Researcher: The target is a DNA polymerase beta-like N-terminal domain-containing protein from Chloroflexota.

Target sequence: MRFDEVMTNSQIAAVFDEIASMLERKKDNIFKIRAYRKVARAVGELAEPIAKLVADDRLHEIPGVGPAISKKITELVSTGRLEYLERLKKELAEQSHAVES

Starting binder: SKSALFDSPKWNKLKDDFADYIIRKDGELKDKAYIRRNIRQFMEDSVEIAEKAAEAVEKGDEAAIEALFDEWAAMID

Predicted structure:
């Protein structure tokens, strides 16, 4: 789809599942991991397109979505990209190279 | 010291109860030591939330427990 194509609920859910998996590999905070998994499930189960919830300022209706996750969903819907995800990928790539002197 | 506050029998039981709850509910998070360490850090960051959590656990109120986890998650990035 074009630049104004909105990521599907499933695609956005997959991003949050990926974030949770990356945080678990880093042994990060379990409440963050749980929060992202809950959001992934809730987004995947939405009865309406998440872009509509963004447009209507209704993201807070999604279980587990506070200000920080709301901004991430809005960024994904608006741009199709998430800087936080790119940072996590970079951090994990650097972590797997830490054994190289 | 703060160490004495969260190392009392009350707070150790709370950490254990939360860890057992999370292991039961998530199924994927099974490292109890890792979970307990995170719960302790959470308690140290917000005594108010730790006290609310103790009340919810004492009542066995799972909805309140999950609401507290959501509130805490909303406060972190």
């Amino acid at each position: 789809m074009r630049f104004d194509e909105v990521m599907t609920n499933s695609q956005i859910a997959a991003v949050f599942d990926e974030i949770a998996s990356m945080l678990e590999r880093k042994k990060d905070n379990i409440f963050k991991i749980r929060a992202y998994r809950k959001v992934a499930r809730a987004v995947g189960e939405l009865a309406e397109p998440i872009a509509k919830l963004v447009a209507d300022d209704r993201l807070h209706e999604i279980p587990g979505v506070g200000p920080a996750i709301s901004k991430k969903i809005t960024e994904l819907v608006s741009t199709g990209r998430l800087e936080y995800l790119e940072r996590l990928k970079k951090e994990l790539a650097e972590q797997s190279h830490a054994v190289e002197s | 010291s703060k160490s004495a506050l969260f190392d009392s029998p009350k707070w150790n039981k709370l950490k254990d109860d939360f860890a057992d709850y999370i292991i039961r509910k998530d199924g994927e998070l099974k490292d109890k030591a890792y979970i307990r360490r995170n719960i302790r850090q959470f308690m140290e960051d917000s005594v108010e939330i730790a006290e609310k959590a103790a009340e919810a656990v004492e009542k066995g109120d799972e909805a309140a427990i999950e609401a507290l986890f959501d509130e805490w998650a909303a406060m972190i990035d």

Modeller: All structures and outcomes here are computed predictions, and real binding may differ.

Researcher: The first variant is Ile39Thr + Glu66Ser. Binder Ile39 rests against target Phe31, and Glu66 forms a salt bridge with target Arg34. What happens?

Modeller: It is predicted to bind far worse, with no reliable placement, so the start remains the working design. Losing hydrophobic surface, the charge pair or both could be responsible.

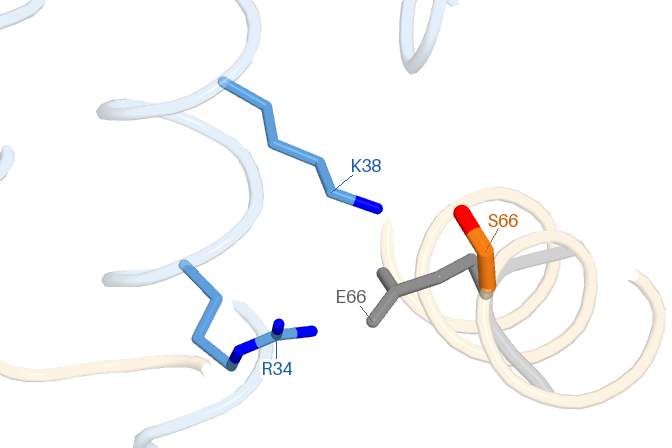
Glu66Ser is overlaid on the earlier pose near target Arg34 and Lys38, with the old side chain gray, the new orange and target residues blue. Only one of the repeated predictions is pictured each time, with dashes for its possible hydrogen bonds; only those that persist from model to model count as bonds in the text.

Researcher: What about Ala74Glu, in helix 4, where alanine has no steady target contact?

Modeller: This is predicted to bind better and becomes the working design. The new glutamate reaches target Gly66 and hydrogen-bonds to its backbone, while binder Asp77 gains a hydrogen bond to target Tyr36 and a salt bridge to Lys72. These probably anchor the binder's C-terminal end.

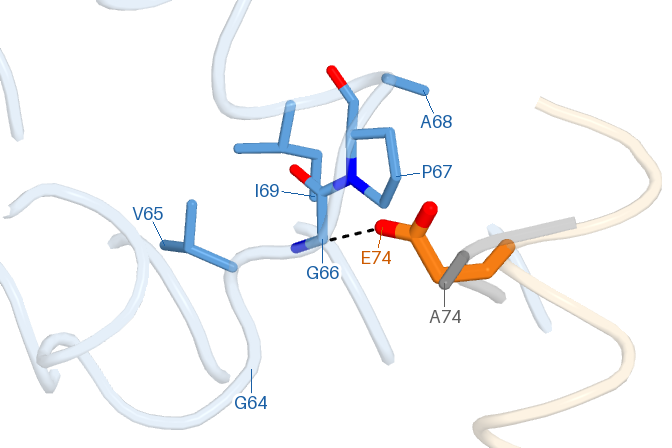
Ala74Glu is shown beside target Gly66, Pro67 and Ala68.

Researcher: And Tyr34Leu + Phe69Tyr? Binder Tyr34 touches target Lys27 and Ile30 and hydrogen-bonds to the Asp28 backbone; Phe69 meets target Phe31.

Modeller: The pair is predicted to bind far more weakly and is dropped. No dependable bound structure emerges, and the two effects cannot be separated.

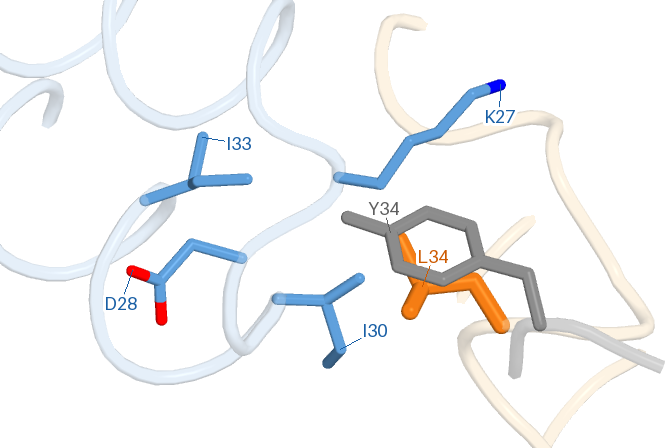
Tyr34Leu is shown near target Lys27, Asp28 and Ile30.

Researcher: Next is Ile22Leu + Ala73Thr. Both original residues touch target Phe31, and Ile22 also meets target Ile30.

Modeller: It is predicted to bind far worse, without a trustworthy pose, and is discarded. Altered branching or added bulk may spoil the fit around Phe31.

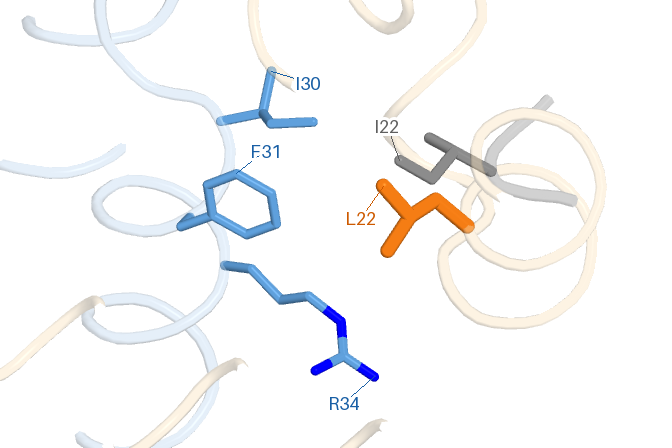
Ile22Leu appears with target Ile30, Phe31 and Arg34.

Researcher: What does Asp77Leu do? The binder's terminal aspartate touches target Ala68, besides bonding with Tyr36 and Lys72.

Modeller: It is predicted to bind more tightly and is kept. Leucine settles against target Lys32, Ala35, Tyr36 and Ile69. Covering this largely nonpolar patch apparently outweighs losing the aspartate's polar bonds and binder Glu74's hydrogen bond to target Gly66.

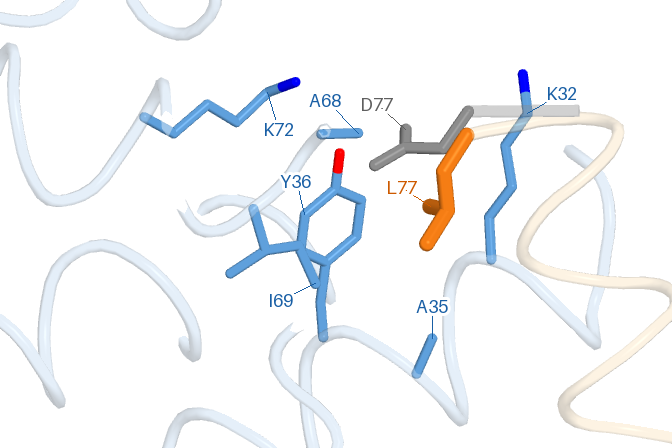
Asp77Leu is shown among target Lys32, Ala35, Tyr36 and Ile69.

Researcher: And Tyr34Lys, in helix 2? The tyrosine lies along target Lys27 and Asp28, bonding to the latter's backbone.

Modeller: This variant is predicted to bind far more weakly and cannot be placed with confidence, so tyrosine stays. A slender lysine may not reproduce its flat surface and backbone hydrogen bond.

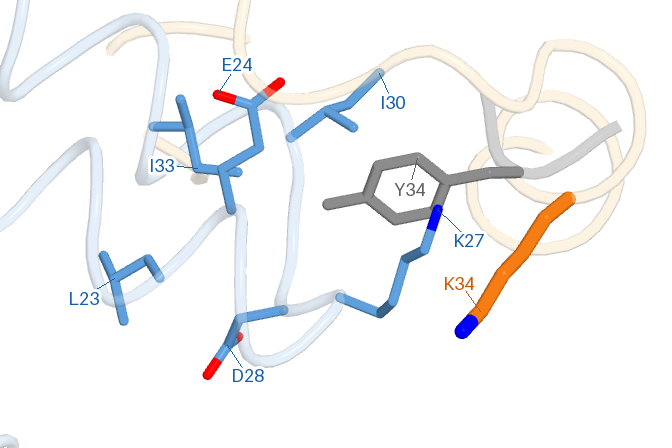
Tyr34Lys is overlaid on the earlier pose near target Glu24, Lys27 and Asp28.

Researcher: How about Phe18Leu + Trp72Tyr? Binder Phe18, in helix 1, has no steady target contact; Trp72, in helix 4, touches target Asn29 and Phe31.

Modeller: Together they are predicted to bind far better, and both enter the working design. Leu18 still lacks a steady contact, and Tyr72 keeps only Phe31. Binder Glu28 gains target Arg37, while binder Asn38 loses Asn29 and Ala73 loses Phe31. These shifts don't explain so large a gain, and neither mutation can be credited alone.

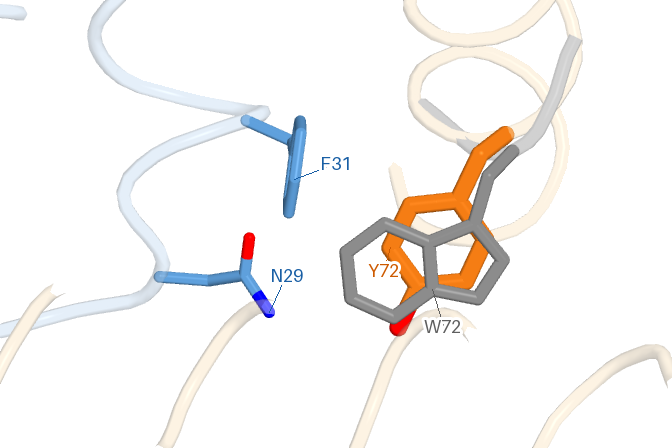
Trp72Tyr appears beside target Asn29 and Phe31.

Researcher: What if Glu28Gly removes the loop side chain that touches target Arg37?

Modeller: Predicted binding is about the same, and Glu28 stays. Glycine merely grazes target Glu24, suggesting the Arg37 contact contributes little.

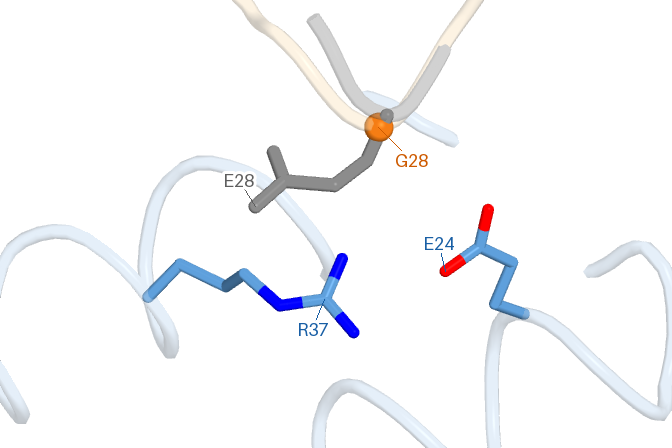
Glu28Gly is shown with target Glu24 and Arg37.

Researcher: And Tyr72Phe, where the tyrosine sits against target Phe31?

Modeller: It is predicted to bind worse, so Tyr72 remains. The ring still meets Phe31, and binder Asn38 regains target Asn29, but binder Glu28 and Leu29 lose target Arg37 and Arg34, respectively. The hydroxyl seems useful, though it has no evident bonding partner on the target.

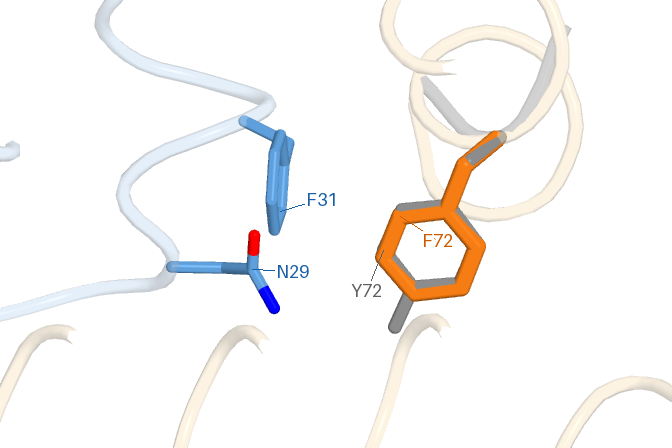
Tyr72Phe is drawn beside target Asn29 and Phe31.

Researcher: How does Ile76Gln fare? This helix 4 isoleucine leans on target Asn29 and Lys32.

Modeller: It is predicted to bind about as well, and Ile76 is retained. Glutamine keeps only Lys32, while binder Ala73 regains target Phe31. The position appears to tolerate a polar side chain.

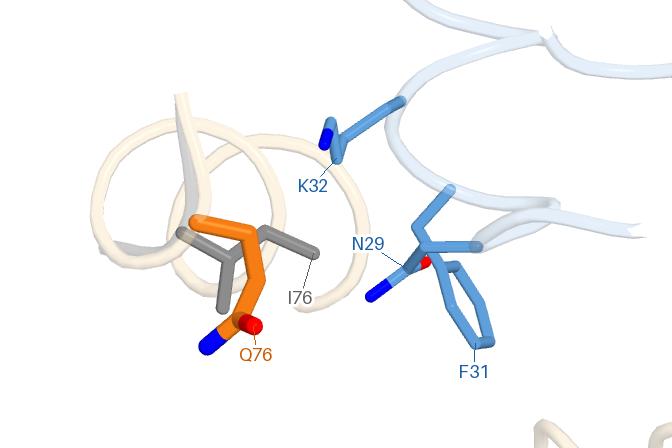
Ile76Gln is shown with target Asn29, Phe31 and Lys32.

Researcher: What about Phe69Tyr alone? This helix 4 ring contacts target Phe31 and Arg34.

Modeller: That is predicted to bind more weakly and is set aside. Both contacts persist, and binder Leu29 gains target Ile33, so the contacts offer no explanation. Partly burying a hydroxyl may be costly here.

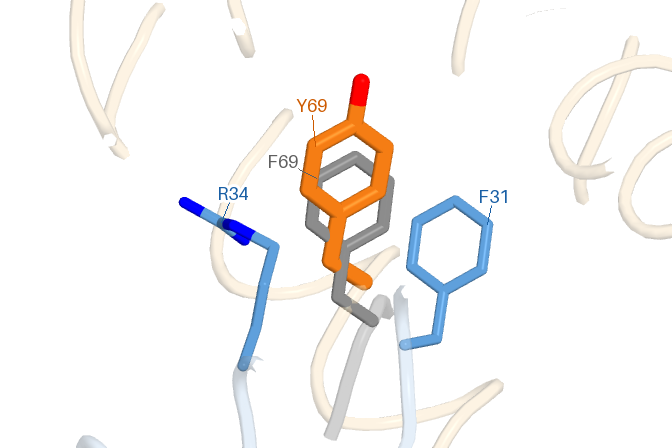
Phe69Tyr appears beside target Phe31 and Arg34.

Researcher: And Asp26Glu + Asp31Trp? Binder Asp26, in helix 1, forms a salt bridge with target Arg34, and loop residue Asp31 forms one with target Lys27.

Modeller: The variant is predicted to bind worse, so both aspartates stay. Glu26 preserves its bridge, but Trp31 only brushes Lys27. Binder Tyr34 gains a hydrogen bond to the target Ile30 backbone and Asn38 reaches target Asn29, while binder Glu28 and Leu29 lose their contacts. The missing charge pair or a disturbed loop could be the cause, though neither mutation is isolated.

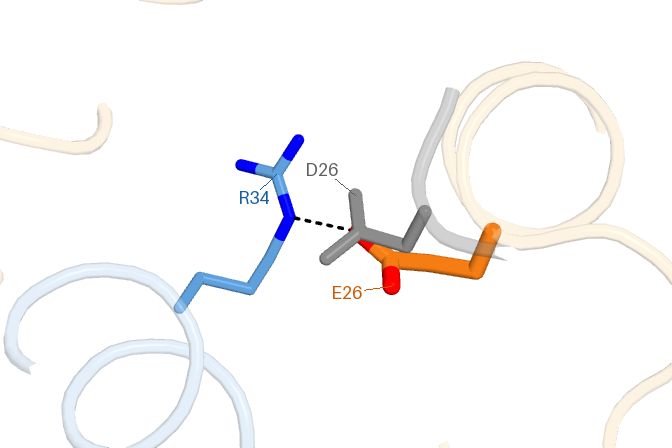
Asp26Glu is drawn with target Arg34.

Researcher: What does Phe42Arg do? That helix 2 ring rests on target Phe31.

Modeller: It is predicted to bind more weakly and is left out. Arginine finds no lasting target contact; its charged tip is probably a poor substitute for a nonpolar ring beside Phe31.

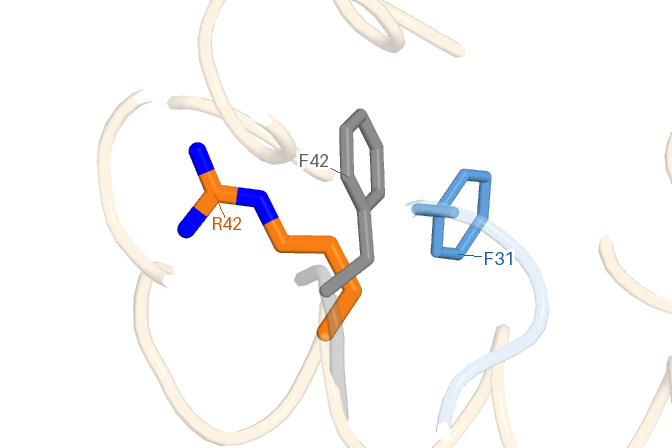
Phe42Arg is shown near target Phe31.

Researcher: How about Ile22Val + Ile35Arg? Binder Ile22, in helix 1, touches target Phe31, and Ile35, in helix 2, touches target Ile30.

Modeller: Predicted binding is essentially unchanged, and neither is adopted. The shorter valine leaves Phe31 and just skims Ile30, while arginine maintains the Ile30 contact, perhaps through its hydrocarbon stem. Binder Asn38 gains target Asn29, and binder Glu28 and Leu29 lose their contacts.

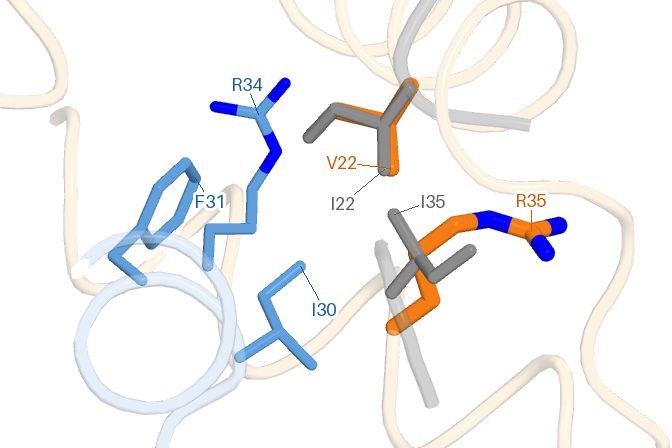
Ile22Val + Ile35Arg appears with target Ile30, Phe31 and Arg34.

Researcher: And Tyr34Arg? The tyrosine now touches target Lys27, Asp28 and Ile30, still bonding to the Asp28 backbone.

Modeller: It is predicted to bind about equally well, so Tyr34 stays. Arginine retains Lys27 and the backbone bond and adds a salt bridge to target Glu24. Binder Ile39 gains target Phe31, while binder Asp31 loses its bridge to Lys27. Arginine's flat, hydrogen-bonding tip may stand in for tyrosine where lysine's cannot.

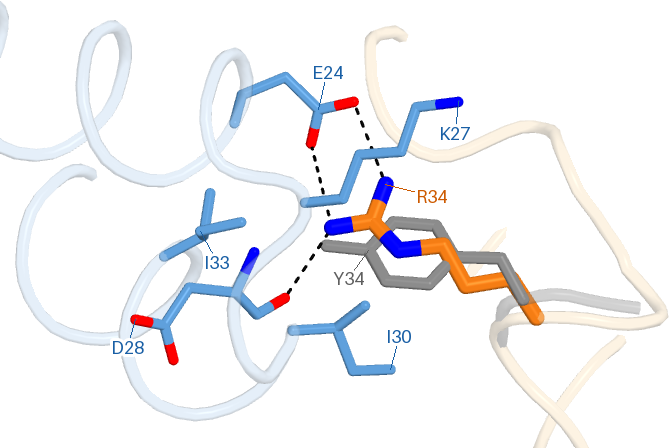
Tyr34Arg is shown among target Glu24, Lys27, Asp28 and Ile30.

Researcher: What about Ile35Glu, where the isoleucine sits against target Ile30?

Modeller: Predicted binding hardly changes, and Ile35 remains. Glutamate scarcely reaches Ile30, and binder Glu28 and Leu29 lose their contacts, suggesting these interactions are dispensable.

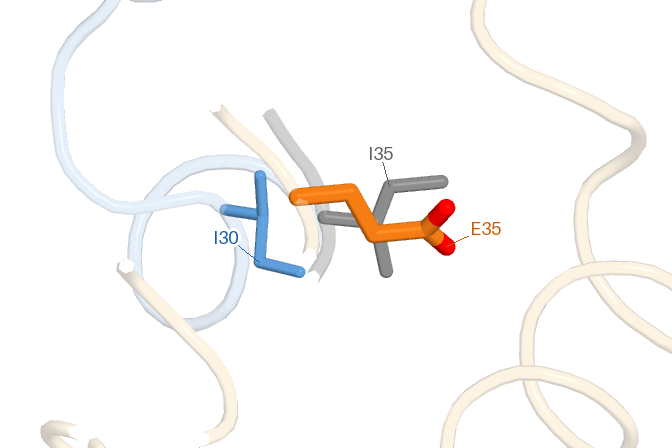
Ile35Glu is drawn beside target Ile30.

Researcher: Which design is best overall?

Modeller: The working design carrying Phe18Leu + Trp72Tyr + Ala74Glu + Asp77Leu, which is predicted to bind far better than the start, with a confidently modelled interface.

Final binder: SKSALFDSPKWNKLKDDLADYIIRKDGELKDKAYIRRNIRQFMEDSVEIAEKAAEAVEKGDEAAIEALFDEYAEMIL

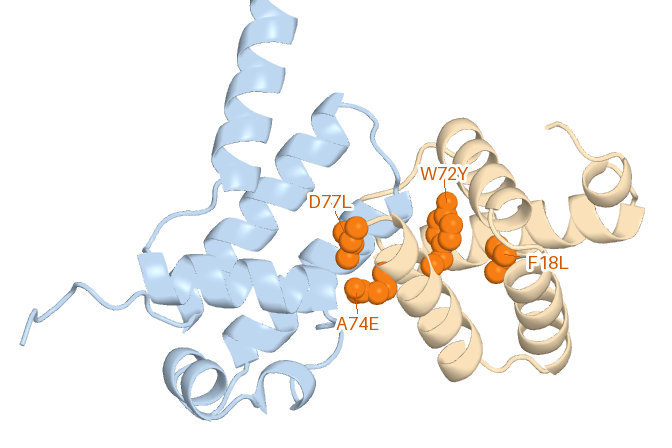
The final complex shows the target in pale blue and the binder in pale orange, with side chains that differ from the start as orange spheres.

Researcher: What does this target want from a binder?

Modeller: The predictions favor surrounding target Phe31 with hydrophobic and aromatic side chains: binder Ile22, Phe42, Phe69 and Tyr72, the last introduced together with Leu18. At binder position 34, they favor tyrosine or arginine bonding to the target Asp28 backbone, while binder Asn38 bonds to the backbone of target Ile30. At the C-terminal end, they favor Glu74 reaching target Gly66 to Ala68, and Leu77 covering the patch around target Tyr36.

Binder Asp26 and Glu66 pair with target Arg34, Asp31 with target Lys27, and Asp70 with target Lys38, although no variant isolates these bridges. Binder positions 28, 35 and 76 appear tolerant. The predictions disfavor lysine at 34, arginine at 42, tyrosine at 69 and phenylalanine at 72, as well as the pairs Ile39Thr + Glu66Ser, Tyr34Leu + Phe69Tyr, Ile22Leu + Ala73Thr and Asp26Glu + Asp31Trp.